Side-chain replacements in a minibinder against a bacterial transcriptional repressor

The starting design was a 91-residue minibinder that laid a four-stranded sheet against its target, a transcriptional repressor from Pseudomonadota. All structures and binding effects described here were computed, and however reasonable they seem, none was measured.

Target sequence: MFNKFCIAAEDMIRHLGGRATAGRIGILATLMAEQQAVTHREIEQRLPQSLQLDRVTLYRTLEWLVAKSLIHKITSDDRVWRYHANLEPHLHQHAHFKCTGCAQVICLDNLSIERNWSLPAGYRFQEIELTVKGLCANCC

Starting binder sequence: NNREPDTYFLEIDAAEVRRALRGVPLSDSAEMLRRAAQLVIDYFRERGLTARIEESDVDVSDEEIEITVVADVRDGRGNVDTWFVVMRLPR

Predicted complex (target, then binder):
Amino acid sequence: MFNKFCIAAEDMIRHLGGRATAGRIGILATLMAEQQAVTHREIEQRLPQSLQLDRVTLYRTLEWLVAKSLIHKITSDDRVWRYHANLEPHLHQHAHFKCTGCAQVICLDNLSIERNWSLPAGYRFQEIELTVKGLCANCC
Amino acid sequence: NNREPDTYFLEIDAAEVRRALRGVPLSDSAEMLRRAAQLVIDYFRERGLTARIEESDVDVSDEEIEITVVADVRDGRGNVDTWFVVMRLPR
Repeated sequence: MFNKFCIAAEDMIRHLGGRATAGRIGILATLMAEQQAVTHREIEQRLPQSLQLDRVTLYRTLEWLVAKSLIHKITSDDRVWRYHANLEPHLHQHAHFKCTGCAQVICLDNLSIERNWSLPAGYRFQEIELTVKGLCANCC
Repeated sequence: NNREPDTYFLEIDAAEVRRALRGVPLSDSAEMLRRAAQLVIDYFRERGLTARIEESDVDVSDEEIEITVVADVRDGRGNVDTWFVVMRLPR
């Protein structure tokens, strides 16, 4: 199971022309296997032990993956960053649901924003982020 | 539910970083890291917390200096959390 995520991760990295280091592959594959956005600590706990990355290298690899749009970084007011694999990078929009009961964060793949808006003259569009807050099924 | 250790992120204001690194040559990575570590220790001490530096690294690019310090931060009750403290200084 994890091996198929490693193969996909390597292919995605190489498609961008990036160097497919073991760290980049392992971290991206770990995130591709997750159903929820995960914290930095959860990534540390779930990485294969064989990687043996120090914590600064983990941080910098995550930032590289964000810069390449291979993962999303979800920031919040609690200073705890969460990450989720970007399986459809051609979409310039991503939405998340944050449960106010248990703090889990998931992506809302089916939510889209209608294109009936425009930016001021001289402004350049890059992407849209949405956060929906509520209670998940377990917290209802 | 008992409080479990967690990992937090902080970026220190660039003006504060610039003061801490004043006079340090870009070629002196060891001194930059010493100054950054002390800034992190002082930052948490002013807030009643004790920081122990676990890792640090400096990356100098054409656009900026980036220092990342990983600290374990202890409160007065013995709880320990990990903090990633990022310091960026434009070149």

The binder's first strand ran past target His40 and residues Arg79 to Trp81. Its third and fourth strands covered target Arg55, Val56 and Tyr59, all in a helical stretch, while acidic side chains on its second and third strands paired with target Arg55 and Arg60. Each mutant was made from, and compared with, the best design so far, initially the starting design.

1. Asparagine in place of binder Phe9 was expected to reduce affinity. The phenylalanine, on the first strand, had nestled among target His40, Tyr59 and Trp81. The mutant could not be placed reliably on the target, but a small polar amide was presumably a poor match for three aromatic rings.

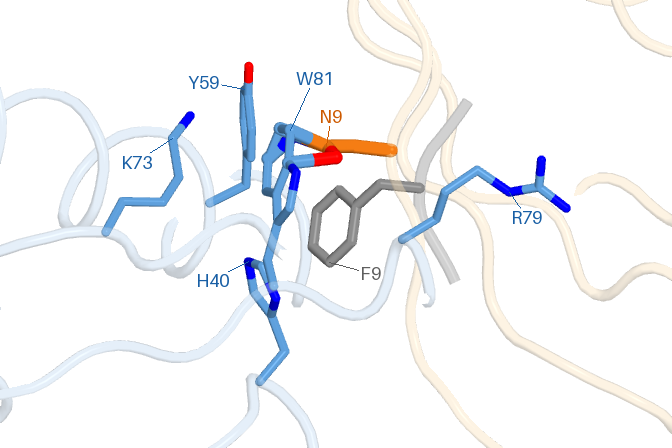
Asparagine (orange) in place of binder Phe9 (gray), with target residues including His40, Tyr59 and Trp81 in blue. Here and below, any dashes link polar atoms that lie close in one sampled model; the text follows the consensus of the predictions, so the two can differ.

2. Phenylalanine in place of binder Thr7 left predicted affinity about the same. This first-strand threonine had touched only target His40, whereas the ring also reached Arg41, Glu44 and Arg55. The wider contact brought no evident benefit, and threonine stayed.

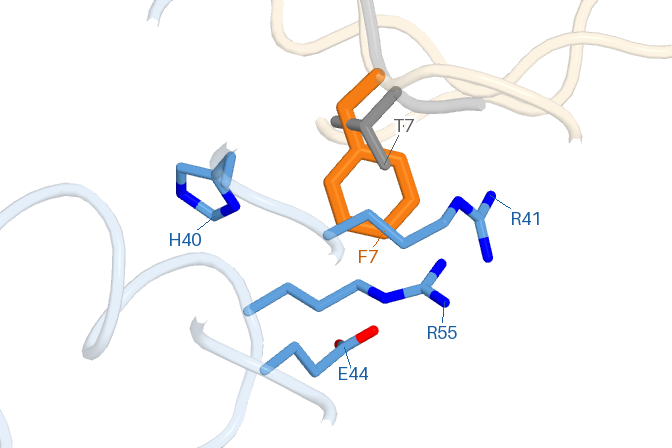
Phenylalanine in place of binder Thr7, with target His40, Arg41, Glu44 and Arg55.

3. With aspartate in place of binder Tyr8, affinity was expected to fall. The tyrosine had extended from the first strand to lie against target loop residues Arg79 and Val80, and the mutant gave no dependable bound model. A short carboxylate probably could not substitute for the ring's broad surface, even beside an arginine.

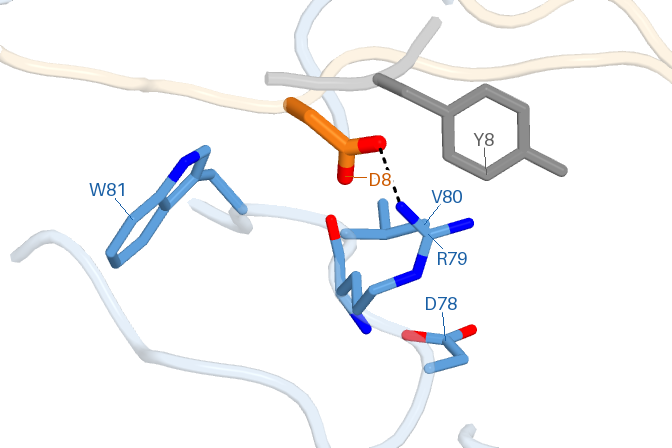
Aspartate in place of binder Tyr8, with target Asp78, Arg79, Val80 and Trp81.

4. Valine in place of binder Thr68 was expected to enhance affinity greatly. Both side chains, on the third strand, rested against target Val56 and Tyr59. Valine has nearly the shape of threonine but carries a methyl instead of a hydroxyl, so it likely avoided the cost of burying a polar group against this nonpolar patch. The mutant became the best design so far.

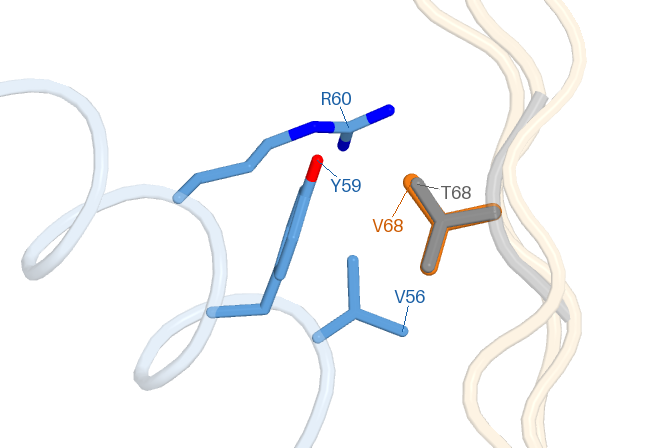
Valine in place of binder Thr68, with target Val56, Tyr59 and Arg60.

5. Methionine in place of binder Val68 was expected to reduce affinity. It still met target Tyr59 but no longer Val56. Elsewhere, binder Asp57 gained contact with target Val56, while binder Val86 parted from target Tyr59 and binder Glu66 lost a backbone hydrogen bond to target Arg60. The site appeared to need a compact shape as well as nonpolar character, and valine was kept.

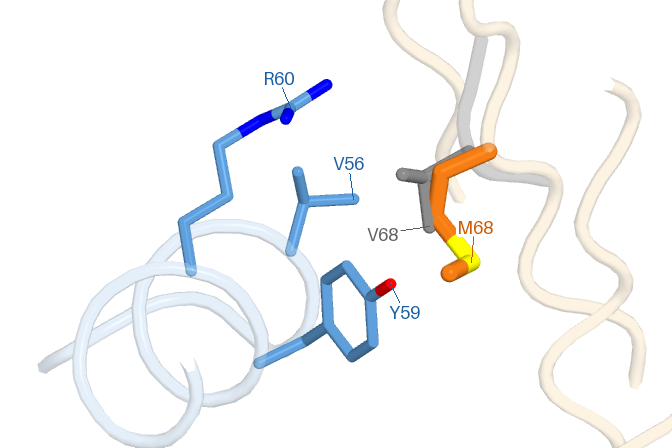
Methionine in place of binder Val68, with target Val56, Tyr59 and Arg60.

6. Glutamate in place of binder Asp6 was expected to enhance affinity. In the loop before the first strand, aspartate had touched target Val80 and made a backbone hydrogen bond to target Arg41. Glutamate kept only the Val80 contact, so the contacts did not account for the gain. The replacement was carried forward with Val68.

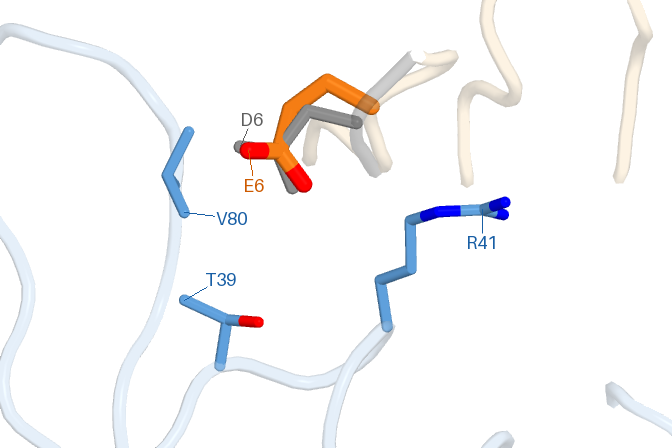
Glutamate in place of binder Asp6, with target Thr39, Arg41 and Val80.

7. Arginine in place of binder Asp59 made little difference to predicted affinity. The second-strand aspartate had only grazed target Arg60, whereas arginine lay against it and brought two positive charges together. Added contact and repulsion may have cancelled, and the replacement was not kept.

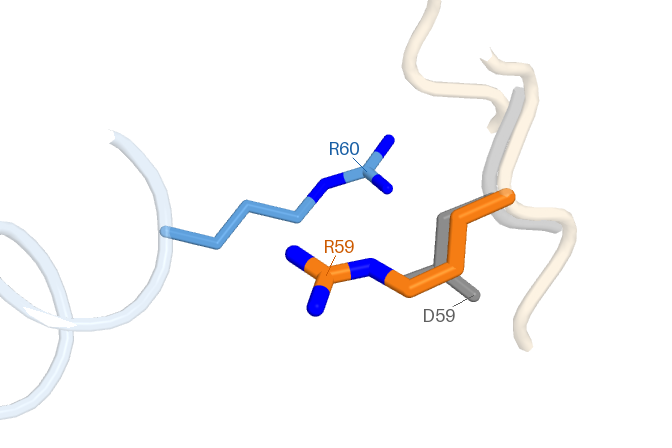
Arginine in place of binder Asp59, with target Arg60.

8. With arginine in place of binder Glu55, affinity was expected to hold roughly steady. On the second strand, glutamate had touched target Arg55 and hydrogen-bonded to the backbone of Arg55 and Val56, though close to the target's negative Asp54. Arginine touched only target Val56. New contacts elsewhere may have compensated: binder Glu54 formed a salt bridge with target Arg55, binder Thr82 leaned on the same residue, and binder Glu11 met target Trp81. Glutamate was retained.

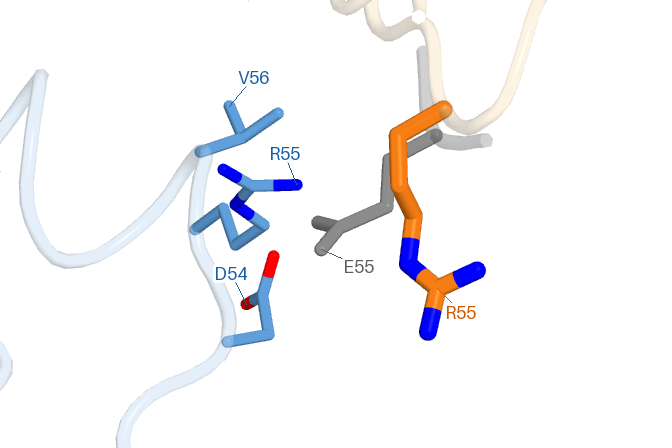
Arginine in place of binder Glu55, with target Asp54, Arg55 and Val56.

9. Phenylalanine in place of binder Glu55, together with glutamine in place of binder Phe84, was expected to reduce affinity sharply. No trustworthy bound arrangement emerged. The pair removed both the carboxylate that had bonded to the target backbone and the fourth-strand ring that had lain against target His40, Arg55 and Tyr59. Either loss could have mattered, and their shares could not be separated.

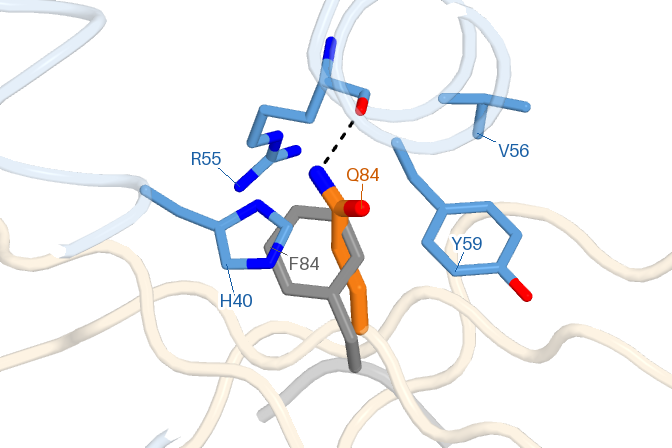
Glutamine in place of binder Phe84, with target His40, Arg55, Val56 and Tyr59.

10. Tyrosine in place of binder Phe84 was predicted to leave affinity much as it was. The ring kept its contacts with target His40, Arg55 and Tyr59, and the hydroxyl added a hydrogen bond to target Glu44. That bond perhaps only repaid the cost of taking both groups out of water. Phenylalanine stayed.

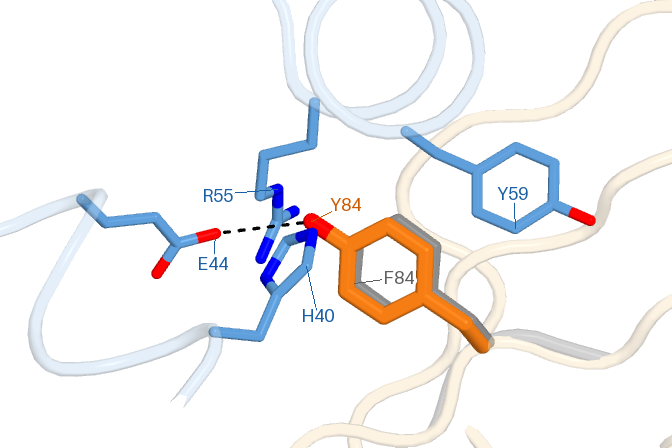
Tyrosine in place of binder Phe84, with target His40, Glu44, Arg55 and Tyr59.

11. Reduced affinity was expected from tyrosine in place of binder Glu55. The ring rested on target Val56 but made neither of glutamate's hydrogen bonds to the target backbone. Arginine had given up the same bonds without penalty, possibly because it came with new contacts elsewhere or because a charged group better suited these polar surroundings.

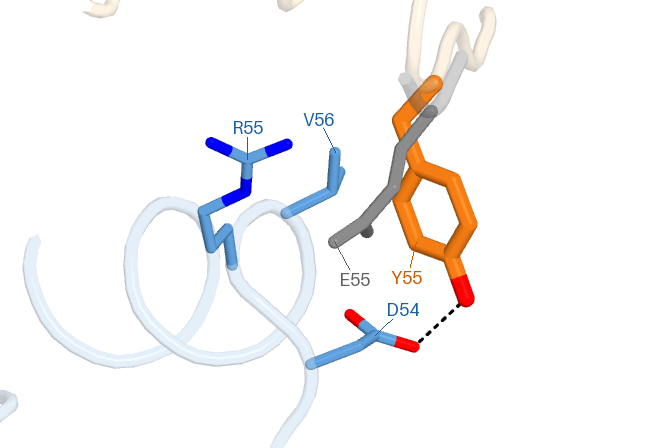
Tyrosine in place of binder Glu55, with target Asp54, Arg55 and Val56.

12. Aspartate in place of binder Glu66 and lysine in place of binder Arg88 were together expected to enhance affinity. On the third strand, aspartate preserved the salt bridge to target Arg60 and added a backbone hydrogen bond to it, although it sat near the like charge of target Glu63. On the fourth, lysine exchanged arginine's hydrogen bond to target Tyr59 for a salt bridge with that Glu63. Binder Glu11 also gained contact with target Trp81, as did binder Glu55 and Asp57 with target Val56. Better charge pairing was a plausible cause, though neither replacement was tested alone. Both entered the best design so far.

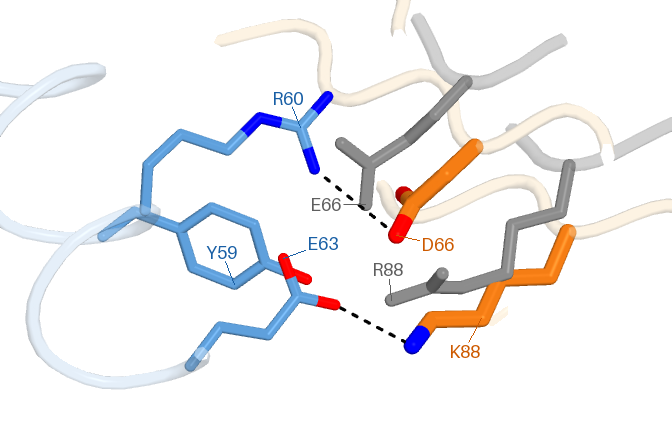
Aspartate in place of binder Glu66 and lysine in place of binder Arg88, with target Tyr59, Arg60 and Glu63.

13. Tyrosine in place of binder Glu55, now on the updated design, was again expected to reduce affinity. Here glutamate had formed a salt bridge with target Arg55 besides its hydrogen bonds to the backbone, and tyrosine kept only the contact with target Val56. Binder Val68 and Val70 also lost touch with target Val56 and Arg55, respectively, suggesting that the ring disturbed the neighbouring fit.

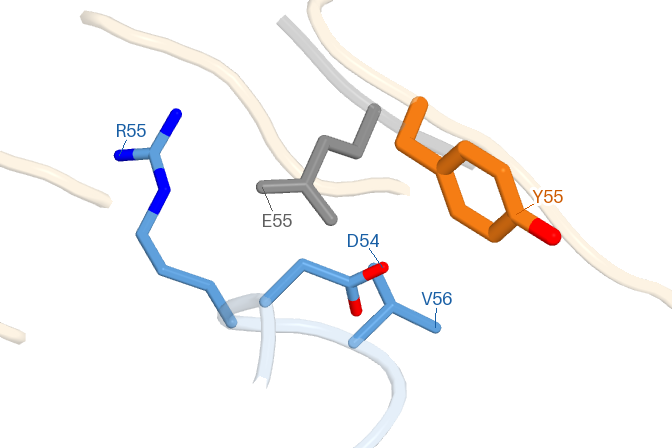
Tyrosine in place of binder Glu55, shown beside target Asp54, Arg55 and Val56.

14. With tyrosine in place of binder Thr7 and arginine in place of binder Tyr43, predicted affinity scarcely moved. The new tyrosine reached beyond target His40 to Arg41, Glu44 and Arg55 and hydrogen-bonded to Glu44, but binder Phe84 lost its contact with His40. In the binder's second helix, Tyr43 had merely brushed target Arg79, and arginine found no lasting partner. As in mutant 2, a ring at position 7 came with more contact and no clear gain. Neither replacement was kept.

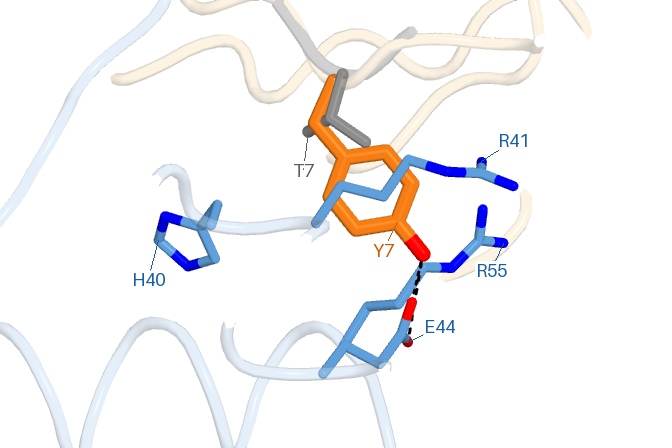
Tyrosine in place of binder Thr7, with target His40, Arg41, Glu44 and Arg55.

15. Aspartate in place of binder Glu55 was expected to have little effect on affinity. The shorter acid stayed near target Asp54 and against Val56, but lost the salt bridge to target Arg55 and the hydrogen bonds to the backbone. Binder Val68 also parted from target Val56. Those particular bonds therefore seemed dispensable when the side chain remained charged. Glutamate stayed in the design.

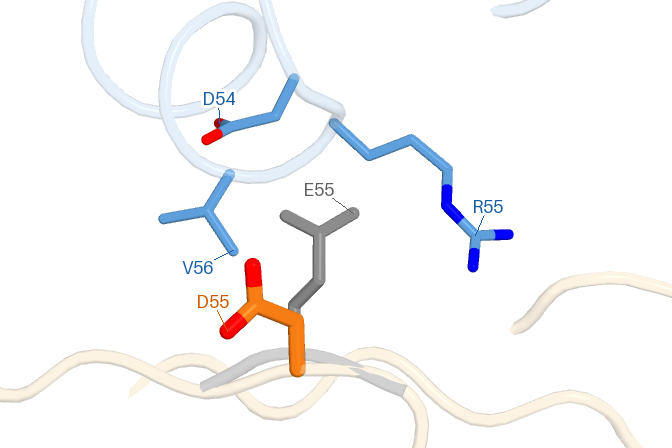
Aspartate in place of binder Glu55, with target Asp54, Arg55 and Val56.

16. Isoleucine in place of both Val60 and Val70 of the binder left expected affinity essentially unchanged. Position 60, on the second strand, had no persistent contact in either form, and position 70, on the third, lay against target Arg55 in both. Binder Glu55 lost its hydrogen bonds to the target backbone and binder Val68 its contact with target Val56, at no evident net cost. Both valines were retained.

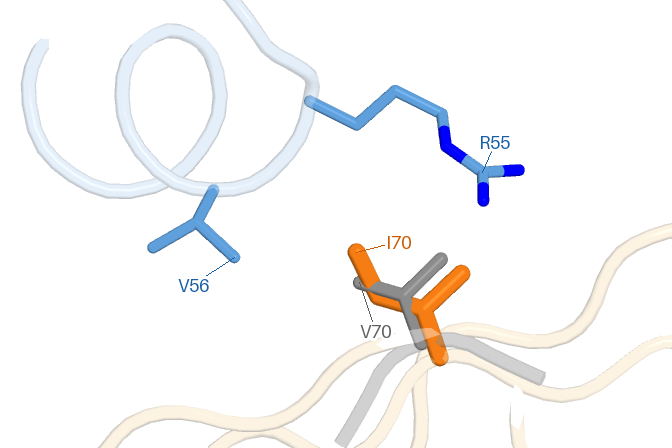
Isoleucine in place of binder Val70, with target Arg55 and Val56.

17. Glutamine in place of binder Asp66 was expected to reduce affinity. The neutral amide still hydrogen-bonded to target Arg60 but could not form the salt bridge, and binder Glu55 and Asp57 no longer rested on target Val56. Pairing with Arg60 apparently outweighed any relief from repulsion by target Glu63.

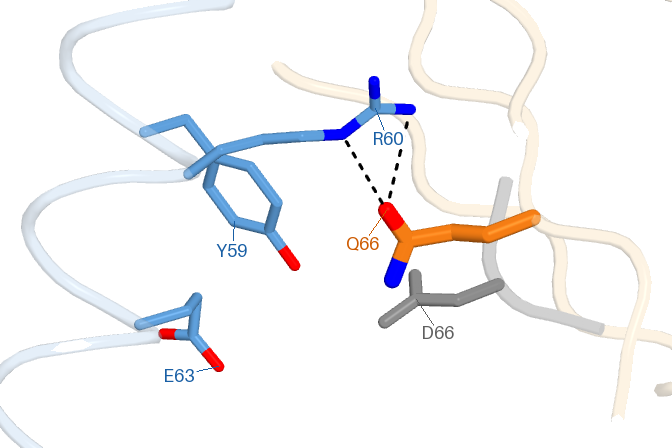
Glutamine in place of binder Asp66, with target Tyr59, Arg60 and Glu63.

18. Isoleucine in place of binder Phe9, combined with leucine in place of binder Ile67, lowered the expected affinity. At position 9, isoleucine kept the contacts with target His40 and Trp81 and the main-chain hydrogen bond with target Arg79, but did not reach Tyr59. Position 67, on the third strand, only skimmed target Arg60 before and after, and binder Glu55 gained contact with target Asp54. Loss of the ring was the likelier cause, in line with mutant 1, although an effect of the leucine could not be excluded.

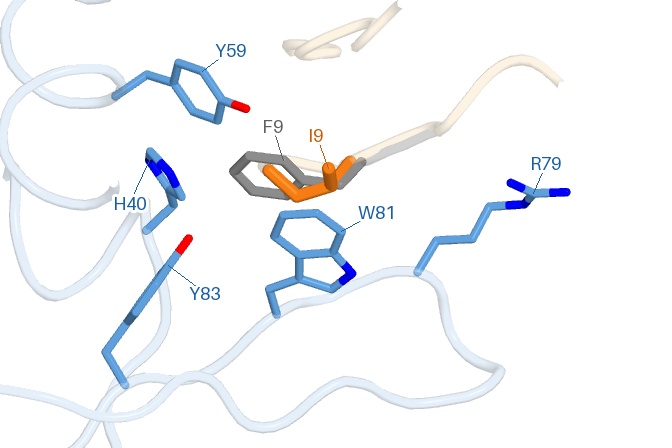
Isoleucine in place of binder Phe9, with target residues including His40, Tyr59, Arg79 and Trp81.

19. With leucine in place of binder Glu55, a reduction in affinity was expected. Leucine touched target Val56 but offered neither the salt bridge to target Arg55 nor hydrogen bonds to the backbone. Taken with the tyrosine, arginine and aspartate mutants, this suggested that a site beside target Asp54 and Arg55 accepted either charge more readily than a largely nonpolar group.

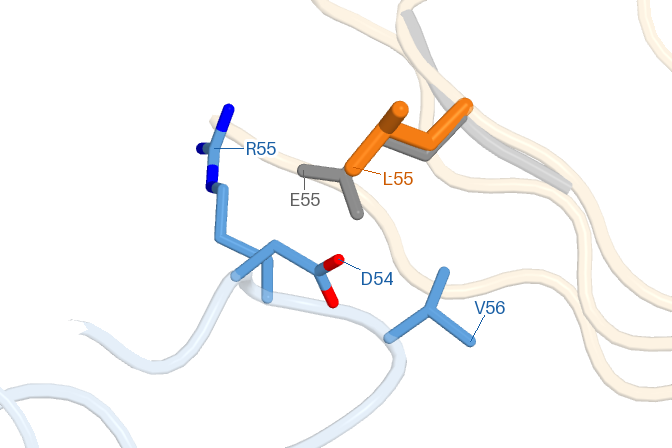
Leucine in place of binder Glu55, with target Asp54, Arg55 and Val56.

The best design overall was mutant 12, which carried glutamate in place of Asp6, aspartate in place of Glu66, valine in place of Thr68 and lysine in place of Arg88. Its interface was modelled with confidence, and its predicted affinity was far above that of the starting design.

Final binder sequence: NNREPETYFLEIDAAEVRRALRGVPLSDSAEMLRRAAQLVIDYFRERGLTARIEESDVDVSDEEIDIVVVADVRDGRGNVDTWFVVMKLPR

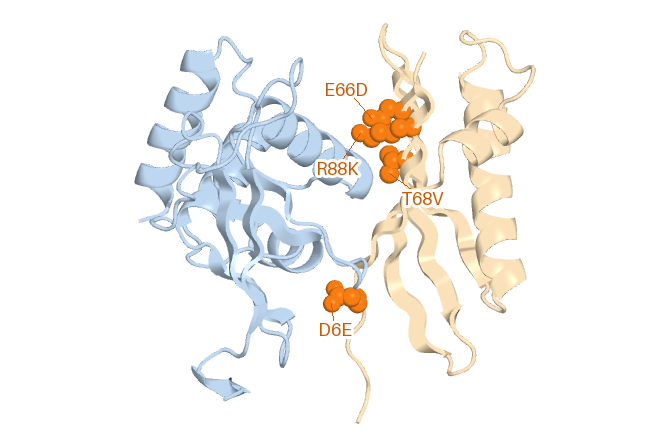
The final complex, with the target in pale blue, the binder in pale orange and the side chains that differ from the start as orange spheres.

For this target, the predictions favored a sheet with close nonpolar contacts flanked by complementary charges. The largest gain came from a compact valine at binder position 68, against target Val56 and Tyr59, where both polar threonine and longer methionine fared less well. Aromatic rings were favored at binder position 9, among target His40, Tyr59 and Trp81, and at position 8, against target Arg79 and Val80. At binder position 84, phenylalanine and tyrosine served about equally.

Among the charged positions, the predictions favored an acid at binder position 66 facing target Arg60, best as aspartate together with a lysine at position 88 facing target Glu63. They also preferred glutamate to aspartate at binder position 6, for no clear structural reason, and a charged side chain at position 55. They argued against small polar residues at binder positions 8 and 9, tyrosine or leucine at 55, and a neutral amide at 66, and gave no reward for extra bulk at positions 7, 59 or 70.